Scientist: The target is the dinitrogenase iron-molybdenum cofactor biosynthesis protein from Nitratidesulfovibrio, or possibly one domain of it: MNAHVCLACIEDRLATLLETAAELRCVRMIGGVPAERTVLPVPDGGPAPLIDVLSRHGVSLLVCGGIRPCWRSTVEMAGIAVLPWLSGSEADVLSALVRGRPDALAMPGCRPLSGRGGGPRRGGPCNTTDAGCLRRRRRNAGE

The starting nanobody, numbered sequentially along its chain, is: QVQLVESGGGLVQPGRSLRLSCAASGYRGFISLMAWYRQAPGKQRELVASITFFGKPKYADSVKGRFTISRDNGKNTVYLQMNSLKPEDTAVYYCNVDDEDYWGQGTQVTVSS

Co-folded model of the target and the binder:
């Protein structure tokens, strides 16, 4: 199985927040092994331009730090899997993905502890059950 | 809620083939590892094969060369192609995601002459 993975980074590490990433470090995975590497700039203008770049490059997985729920939903609806709330270098991320243990790089409070149908841990930085992006559109009036 | 629905089992003669499938419905987001386990009567559940999101498989020694695991990431579905089936492959087969302690009903595979 071939897959393209894109890491939203500052230099050689995952950016803490997706919207602060300076570059996309994209890696073609062939049979579970890193093969080709490409660095792309992060486009301005929100999730639509990002999805366009990711789609044009055949990206199947976006790996990032923090991400707003509406951004995540939009990217996933476009057919691109999202693996968020990780930290670490590109090398650490690829190693964890190859081992099938990306949970080892999860930010504190963001590990999927109840993946048995449960959501993110309550009270952690990745815990959100709402349309957070909608609530911020009009000075939080759309709640 | 995530539901694991296994299918494709049946009664077959030795040497024949079956293809199992399992959809992880209701799951949102990234599934790092999908796997097949099996449990024969009176035995512990054992790993048969696993596959990462990127297609790197692992197999139990007893099935290497005969079984092939694959996955469709767009459908969150895992498959097990079982060739050259033997009576000792008789078991209930279960799929699993991310090594979590959550199981569906499984699908029965019976290999007998």

Colleague: Every structure and binding effect here is computed, and none is measured.

Scientist: The first round mutates the binder's phenylalanine 54 to tyrosine, in CDR2. The starting design has no reliable pose, so Phe54 has no known partners. What is the predicted impact on binding strength?

Colleague: It decreases. The variant has no reliable pose either, so contacts can't explain why the added hydroxyl hurts. The starting design remains the parent sequence.

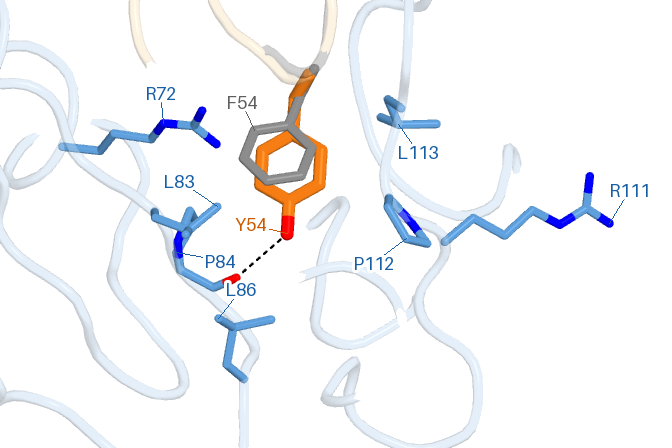
Phenylalanine 54 to tyrosine, with the old binder laid onto the new pose near target Leu83, Pro84 and Leu86; old side chains are gray, new ones orange and target residues blue. Dashes in these pictures mark polar contacts in a single prediction; only those that persist from model to model count as bonds in the text.

Scientist: How would phenylalanine 54 to histidine, together with its neighbor glycine 55 to threonine, change the interaction? Neither has established contacts.

Colleague: They are predicted to weaken it, so neither stays. The binder still finds no convincing placement, and I can't separate their effects.

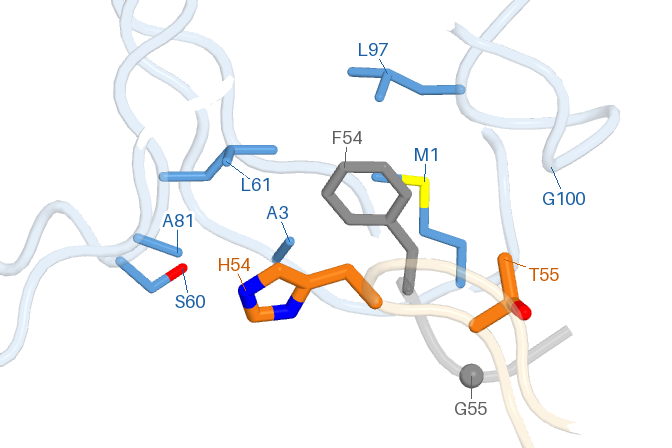
Phenylalanine 54 to histidine and glycine 55 to threonine, with target Ala3, Leu61 and Leu97.

Scientist: Next come serine 32 to aspartate in CDR1 and glutamate 100 to asparagine in CDR3, again without known partners. Is binding tightened or loosened?

Colleague: Loosened, going by the prediction. One mutation adds a negative charge and the other removes one, but with the pose still uncertain, I can't blame either. Both are dropped.

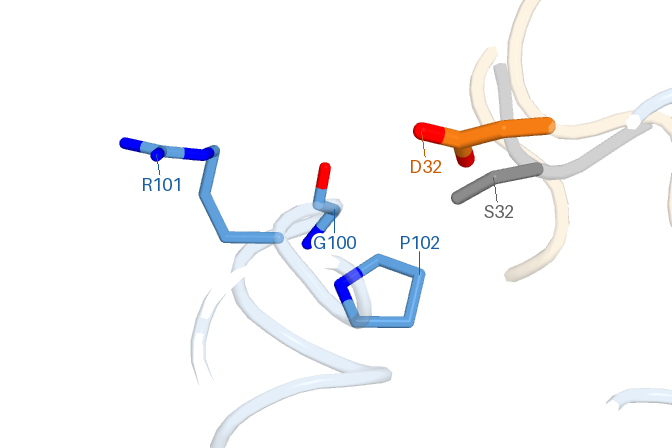
Serine 32 to aspartate, with target Gly100, Arg101 and Pro102.

Scientist: Take serine 32 to alanine alone, in the same unplaced parent sequence. Is predicted binding stronger or weaker?

Colleague: Stronger. A credible pose appears, with the binder's Ala32 resting against target Pro102. A methyl group probably suits proline's nonpolar ring better than a hydroxyl, which would give up water to sit there. Ala32 joins the parent sequence.

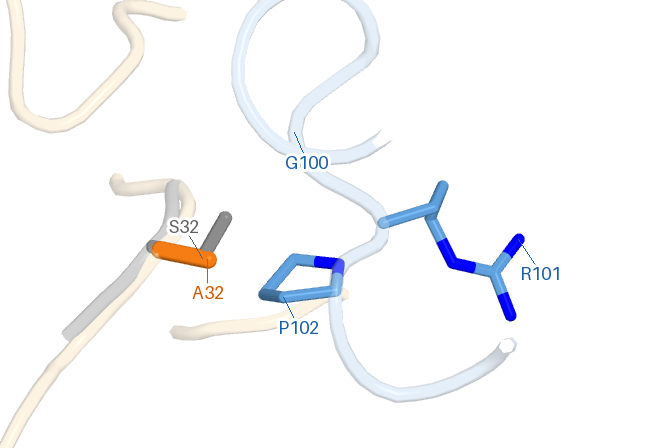
Serine 32 to alanine, with target Gly100, Arg101 and Pro102.

Scientist: Now threonine 52 to serine and phenylalanine 54 to leucine, both in CDR2. Thr52 grazes target Val98 and Gly100, while Phe54 lies against target Ala3, Val5, Met29, Leu61 and Leu97. Does the pair reduce binding?

Colleague: No, it is predicted to increase it, and both are kept. Ser52 hydrogen-bonds to the backbone of target Val98, and Leu54 nestles among target Met29, Leu97 and Val98. The smaller side chains may let the loop settle closer to this hydrophobic patch, though neither can take the credit alone.

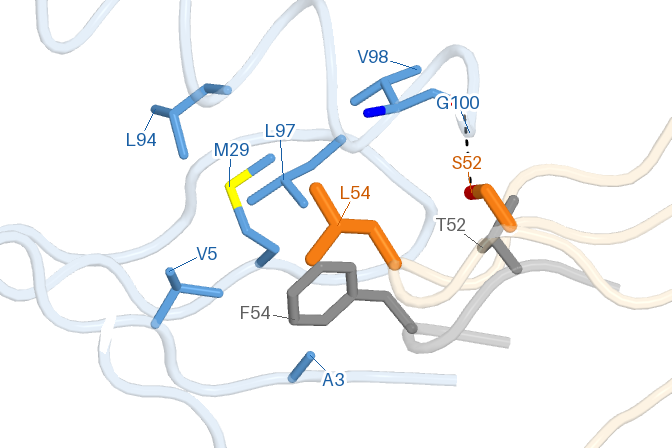
Threonine 52 to serine and phenylalanine 54 to leucine, with target Met29, Leu97 and Val98.

Scientist: The binder's Lys56, also in CDR2, leans on target Val98. What happens to binding with lysine 56 to glycine?

Colleague: It is expected to go up, so Gly56 is carried forward. The glycine only brushes target Gly31, Gly32 and Val98, but its neighbors gain. Ser52 adds a hydrogen bond to the target's Leu97 backbone and fits against Val98, while Leu54 reaches target Val5. Removing a long, charged side chain plausibly lets the loop seat more snugly.

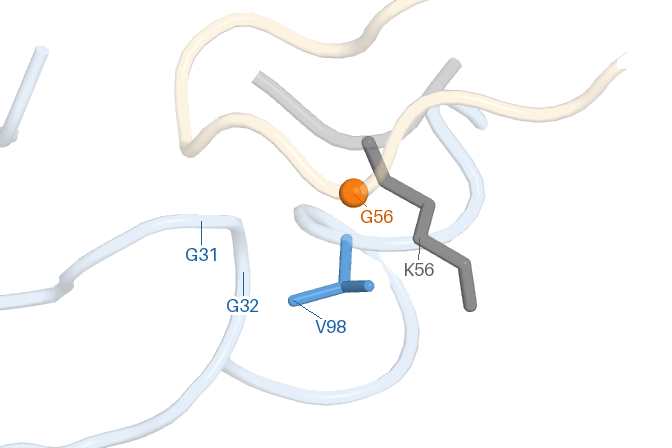
Lysine 56 to glycine, with target Gly31, Gly32 and Val98.

Scientist: In CDR1, consider phenylalanine 30 to glutamate with alanine 32 to serine. Phe30 contacts target Leu61, Leu83 and Leu97, and Ala32 sits against target Gly100 and Pro102. What is the impact?

Colleague: Predicted binding strength falls sharply, and both are discarded. The pose is no longer dependable. Putting a charge among three leucines is probably costly, but this round also undoes the helpful alanine, so either mutation could be responsible.

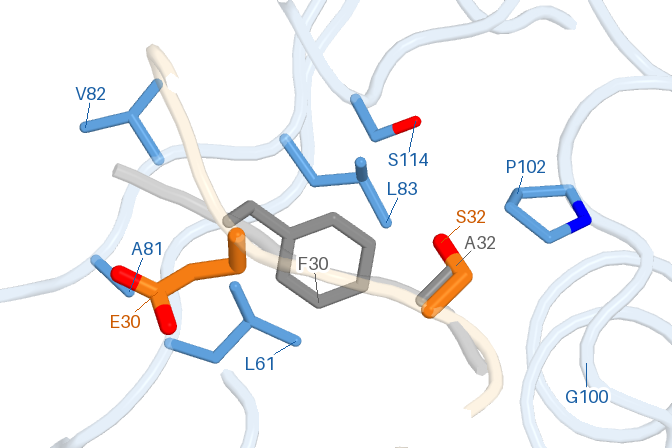
Phenylalanine 30 to glutamate and alanine 32 to serine, with target Leu61, Leu83 and Pro102.

Scientist: Phe53 in CDR2 rests on target Ser60 and Leu61. How would phenylalanine 53 to glutamine change the interaction?

Colleague: It would weaken it, according to the prediction, so Phe53 stays. Gln53 makes only glancing contact with target Met1 and Ala3. Elsewhere, the backbone of binder Arg28 gains a hydrogen bond to target Ser114, and binder Asp98 meets target Leu113. Those gains apparently don't repay the loss of the ring against Leu61.

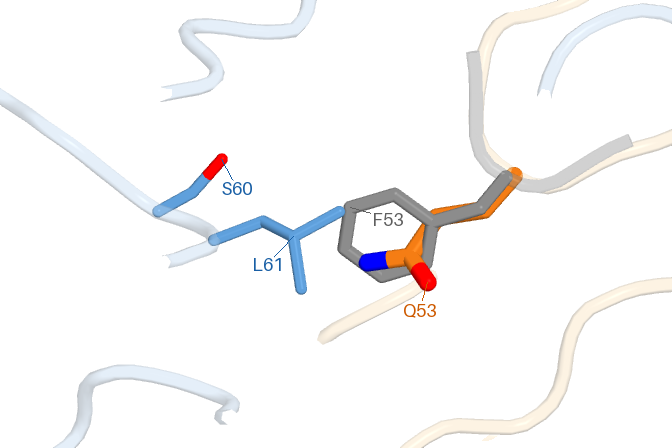
Phenylalanine 53 to glutamine, with target Ser60 and Leu61.

Scientist: Pro57 in CDR2 just skims target Gly31. With proline 57 to isoleucine, is binding tightened or loosened?

Colleague: Tightened, by the look of the prediction, and Ile57 enters the parent sequence. It has no lasting contact with the target, so contacts don't explain the gain. Replacing proline might free the loop's backbone, but that is a guess.

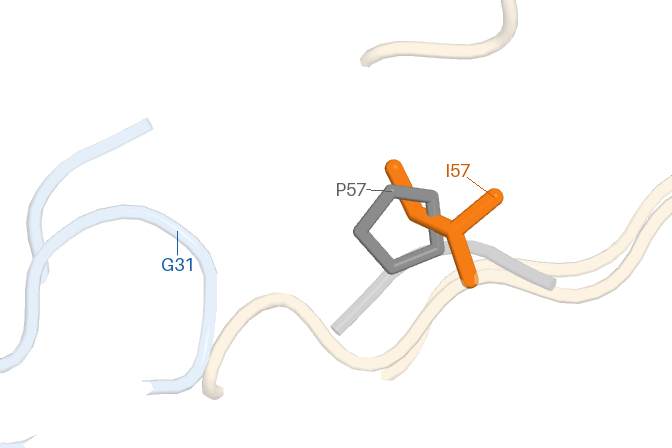
Proline 57 to isoleucine, with target Gly31.

Scientist: The binder's Leu54 now sits among target Val5, Met29, Leu97 and Val98, and its backbone hydrogen-bonds to that of target Gly32. With leucine 54 to asparagine, is binding stronger or weaker?

Colleague: Much weaker, as modelled, so Leu54 is retained. The variant loses its well-defined pose. Asparagine is near leucine in size, but its amide needs hydrogen-bond partners that these greasy side chains can't supply, which is the likely problem.

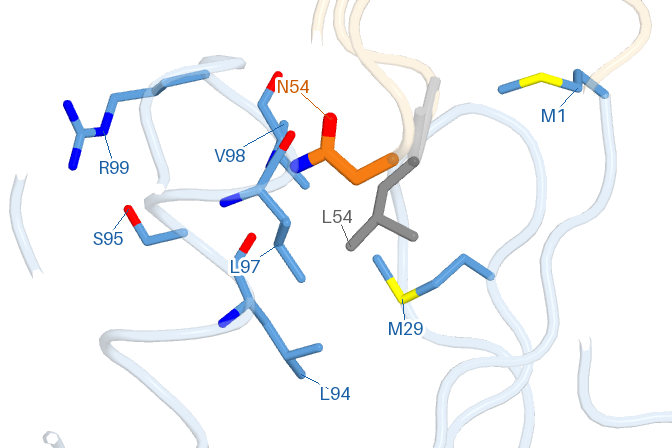
Leucine 54 to asparagine, with the variant laid onto the earlier pose near target Met29, Leu97 and Val98.

Scientist: The binder's Asp99, in CDR3, has no consistent target contact. Does aspartate 99 to threonine reduce binding?

Colleague: No, predicted binding holds at about the same level. Thr99 doesn't engage the target either, so the charge here seems to matter little. The parent sequence keeps its aspartate.

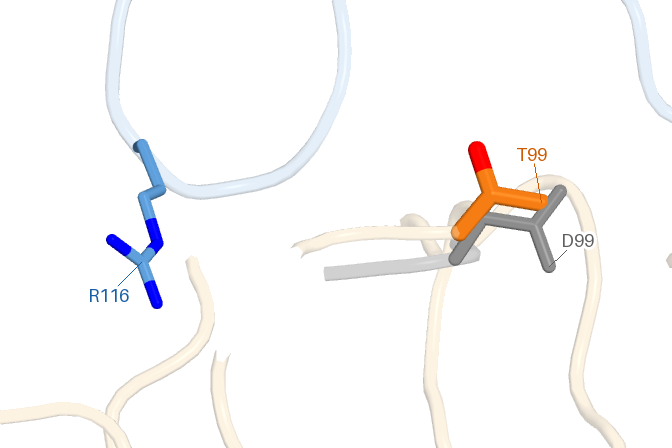
Aspartate 99 to threonine, with target Arg116.

Scientist: In the current parent sequence, Phe53 lies against target Leu61. What happens with phenylalanine 53 to methionine?

Colleague: Computed binding goes down a long way, and the mutation is rejected. Met53 still contacts Leu61, so the identity of its partner doesn't explain the drop. Perhaps a flexible chain can't reproduce the fit of a flat, rigid ring.

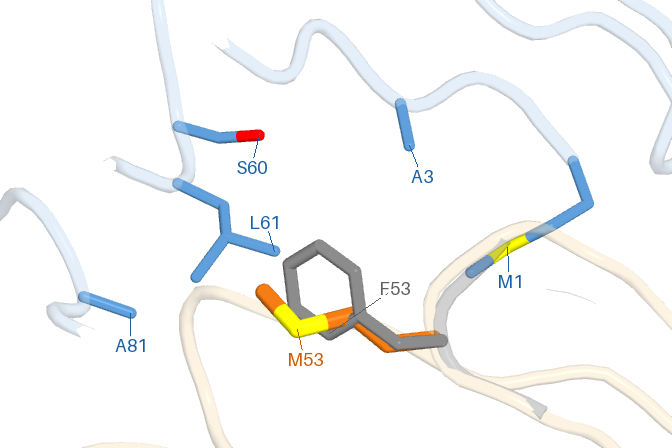
Phenylalanine 53 to methionine, with target Ala3, Ser60 and Leu61.

Scientist: This round pairs leucine 33 to histidine, in CDR1, with serine 52 to leucine. Leu33 covers target Gly100, while Ser52 touches target Val98 and hydrogen-bonds to the Leu97 and Val98 backbone. What is the impact?

Colleague: A large decrease in predicted binding strength, so neither is kept. His33 only grazes target Gly100, and Leu52 lies against that glycine with no hydrogen bonds. Binder Phe30 gains target Pro102, but binder Ala32 loses target Gly100, and Leu54 loses both target Val5 and its backbone bond to target Gly32. Extra bulk at 52 may displace the loops, though the histidine could contribute too.

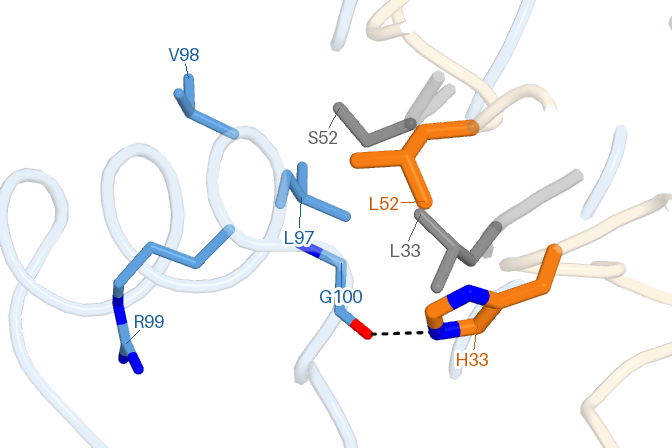
Leucine 33 to histidine and serine 52 to leucine, with target Leu97, Val98 and Gly100.

Scientist: Back to Phe53 and its partner, target Leu61. How would phenylalanine 53 to leucine change the interaction?

Colleague: It is predicted to weaken it greatly, and Phe53 stays. Leu53 only just reaches target Met1 and Leu61. Since glutamine, methionine and leucine all fall short, I infer that the ring's size and shape matter, and that hydrophobicity alone isn't enough.

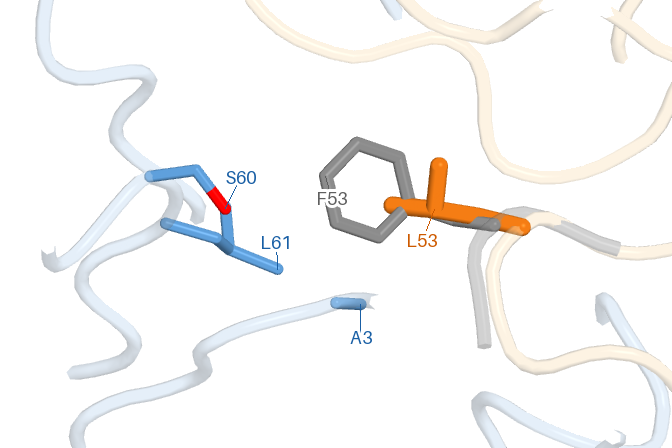
Phenylalanine 53 to leucine, with target Ala3, Ser60 and Leu61.

Scientist: The binder's Asp98, in CDR3, lightly touches target Ser114. With aspartate 98 to glycine, is binding tightened or loosened?

Colleague: Seemingly neither, in the prediction. Gly98 has no persistent contact, which suggests the original touch contributes little. The parent sequence is unchanged.

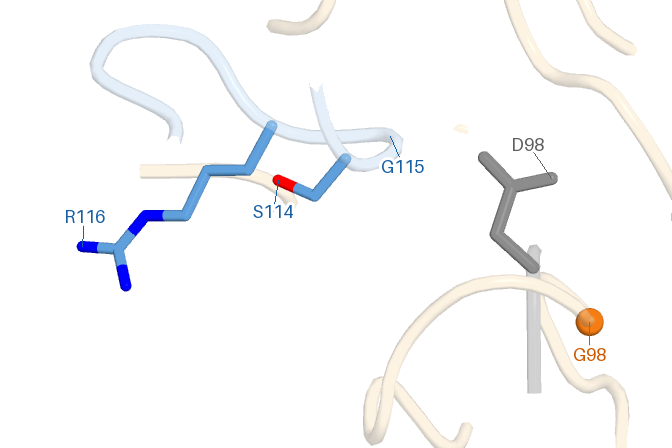
Aspartate 98 to glycine, with target Ser114, Gly115 and Arg116.

Scientist: Now serine 52 to isoleucine by itself, where Ser52 fits against target Val98 and bonds to the Leu97 and Val98 backbone. Stronger or weaker?

Colleague: Far weaker, by prediction, so Ser52 remains. Ile52 contacts target Val98 and Gly100 but has no hydroxyl for those bonds. Binder Phe30 again picks up target Pro102, while Leu33 loses target Gly100, and Leu54 loses target Val5 and its bond to target Gly32. This resembles the shift with leucine at 52. Together with the original threonine's slight contact, it suggests the spot needs both a hydroxyl and very little bulk.

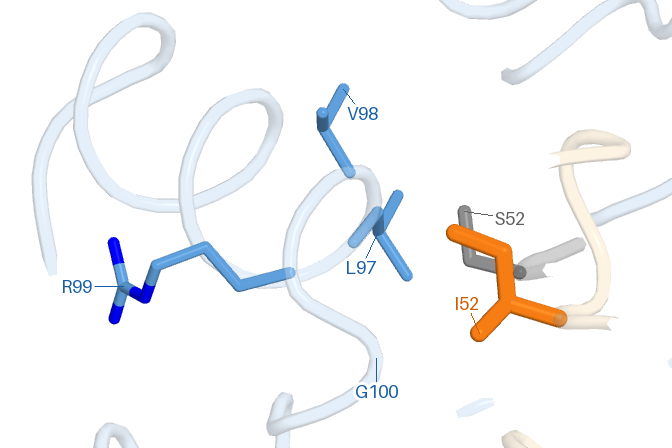
Serine 52 to isoleucine, with target Leu97, Val98 and Gly100.

Scientist: Consider phenylalanine 30 to histidine with leucine 33 to phenylalanine. Phe30 sits against target Leu61, Leu83 and Leu97, and Leu33 against target Gly100. Does this reduce binding?

Colleague: Yes, the predicted reduction is large, and both are dropped. No trustworthy pose remains. Histidine may be too polar for the leucines, or phenylalanine too big beside the target's glycine; the paired mutations leave that open.

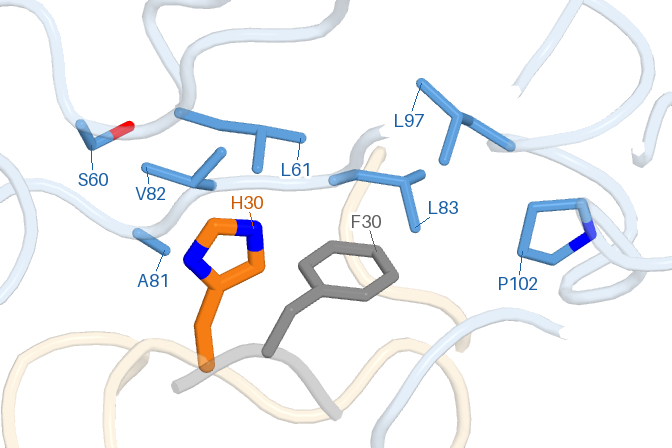
Phenylalanine 30 to histidine, with the variant laid onto the earlier pose near target Leu61, Leu83 and Leu97.

Scientist: Which design comes out best overall?

Colleague: The one from round nine, carrying serine 32 to alanine, threonine 52 to serine, phenylalanine 54 to leucine, lysine 56 to glycine and proline 57 to isoleucine. It is predicted to bind far better than the start, with a confidently modelled interface: QVQLVESGGGLVQPGRSLRLSCAASGYRGFIALMAWYRQAPGKQRELVASISFLGGIKYADSVKGRFTISRDNGKNTVYLQMNSLKPEDTAVYYCNVDDEDYWGQGTQVTVSS

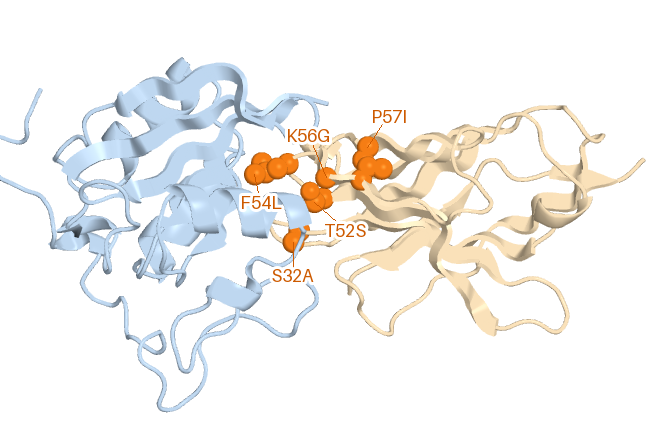
The whole final complex, with the target pale blue, the binder pale orange and side chains that differ from the start as orange spheres.

Scientist: So what does this target want from a binder?

Colleague: The predictions favor a close, largely hydrophobic fit from CDR1 and CDR2. That means phenylalanine at binder position 53 against target Leu61, leucine at 54 among target Val5, Met29, Leu97 and Val98, and alanine at 32 beside target Gly100 and Pro102. Serine at 52 supplies hydrogen bonds to the target's Leu97 and Val98 backbone. Glycine at 56 and isoleucine at 57 are also favored, apparently for indirect reasons.

Binder Phe30, against three target leucines, and Leu33, over target Gly100, look worth keeping, though they change only in paired mutations. Binder Tyr27 contacts target Ser114 and Gly115, hydrogen-bonding to the latter's backbone, while framework Arg71 meets target Met1 and binder Glu100 meets target Arg116. No round isolates those three. Binder positions 98 and 99 each tolerate the substitution tried.

The predictions argue against bulk at 52, losing the ring at 53, a polar side chain at 54 and, less certainly, polar or charged residues at 30 and 32.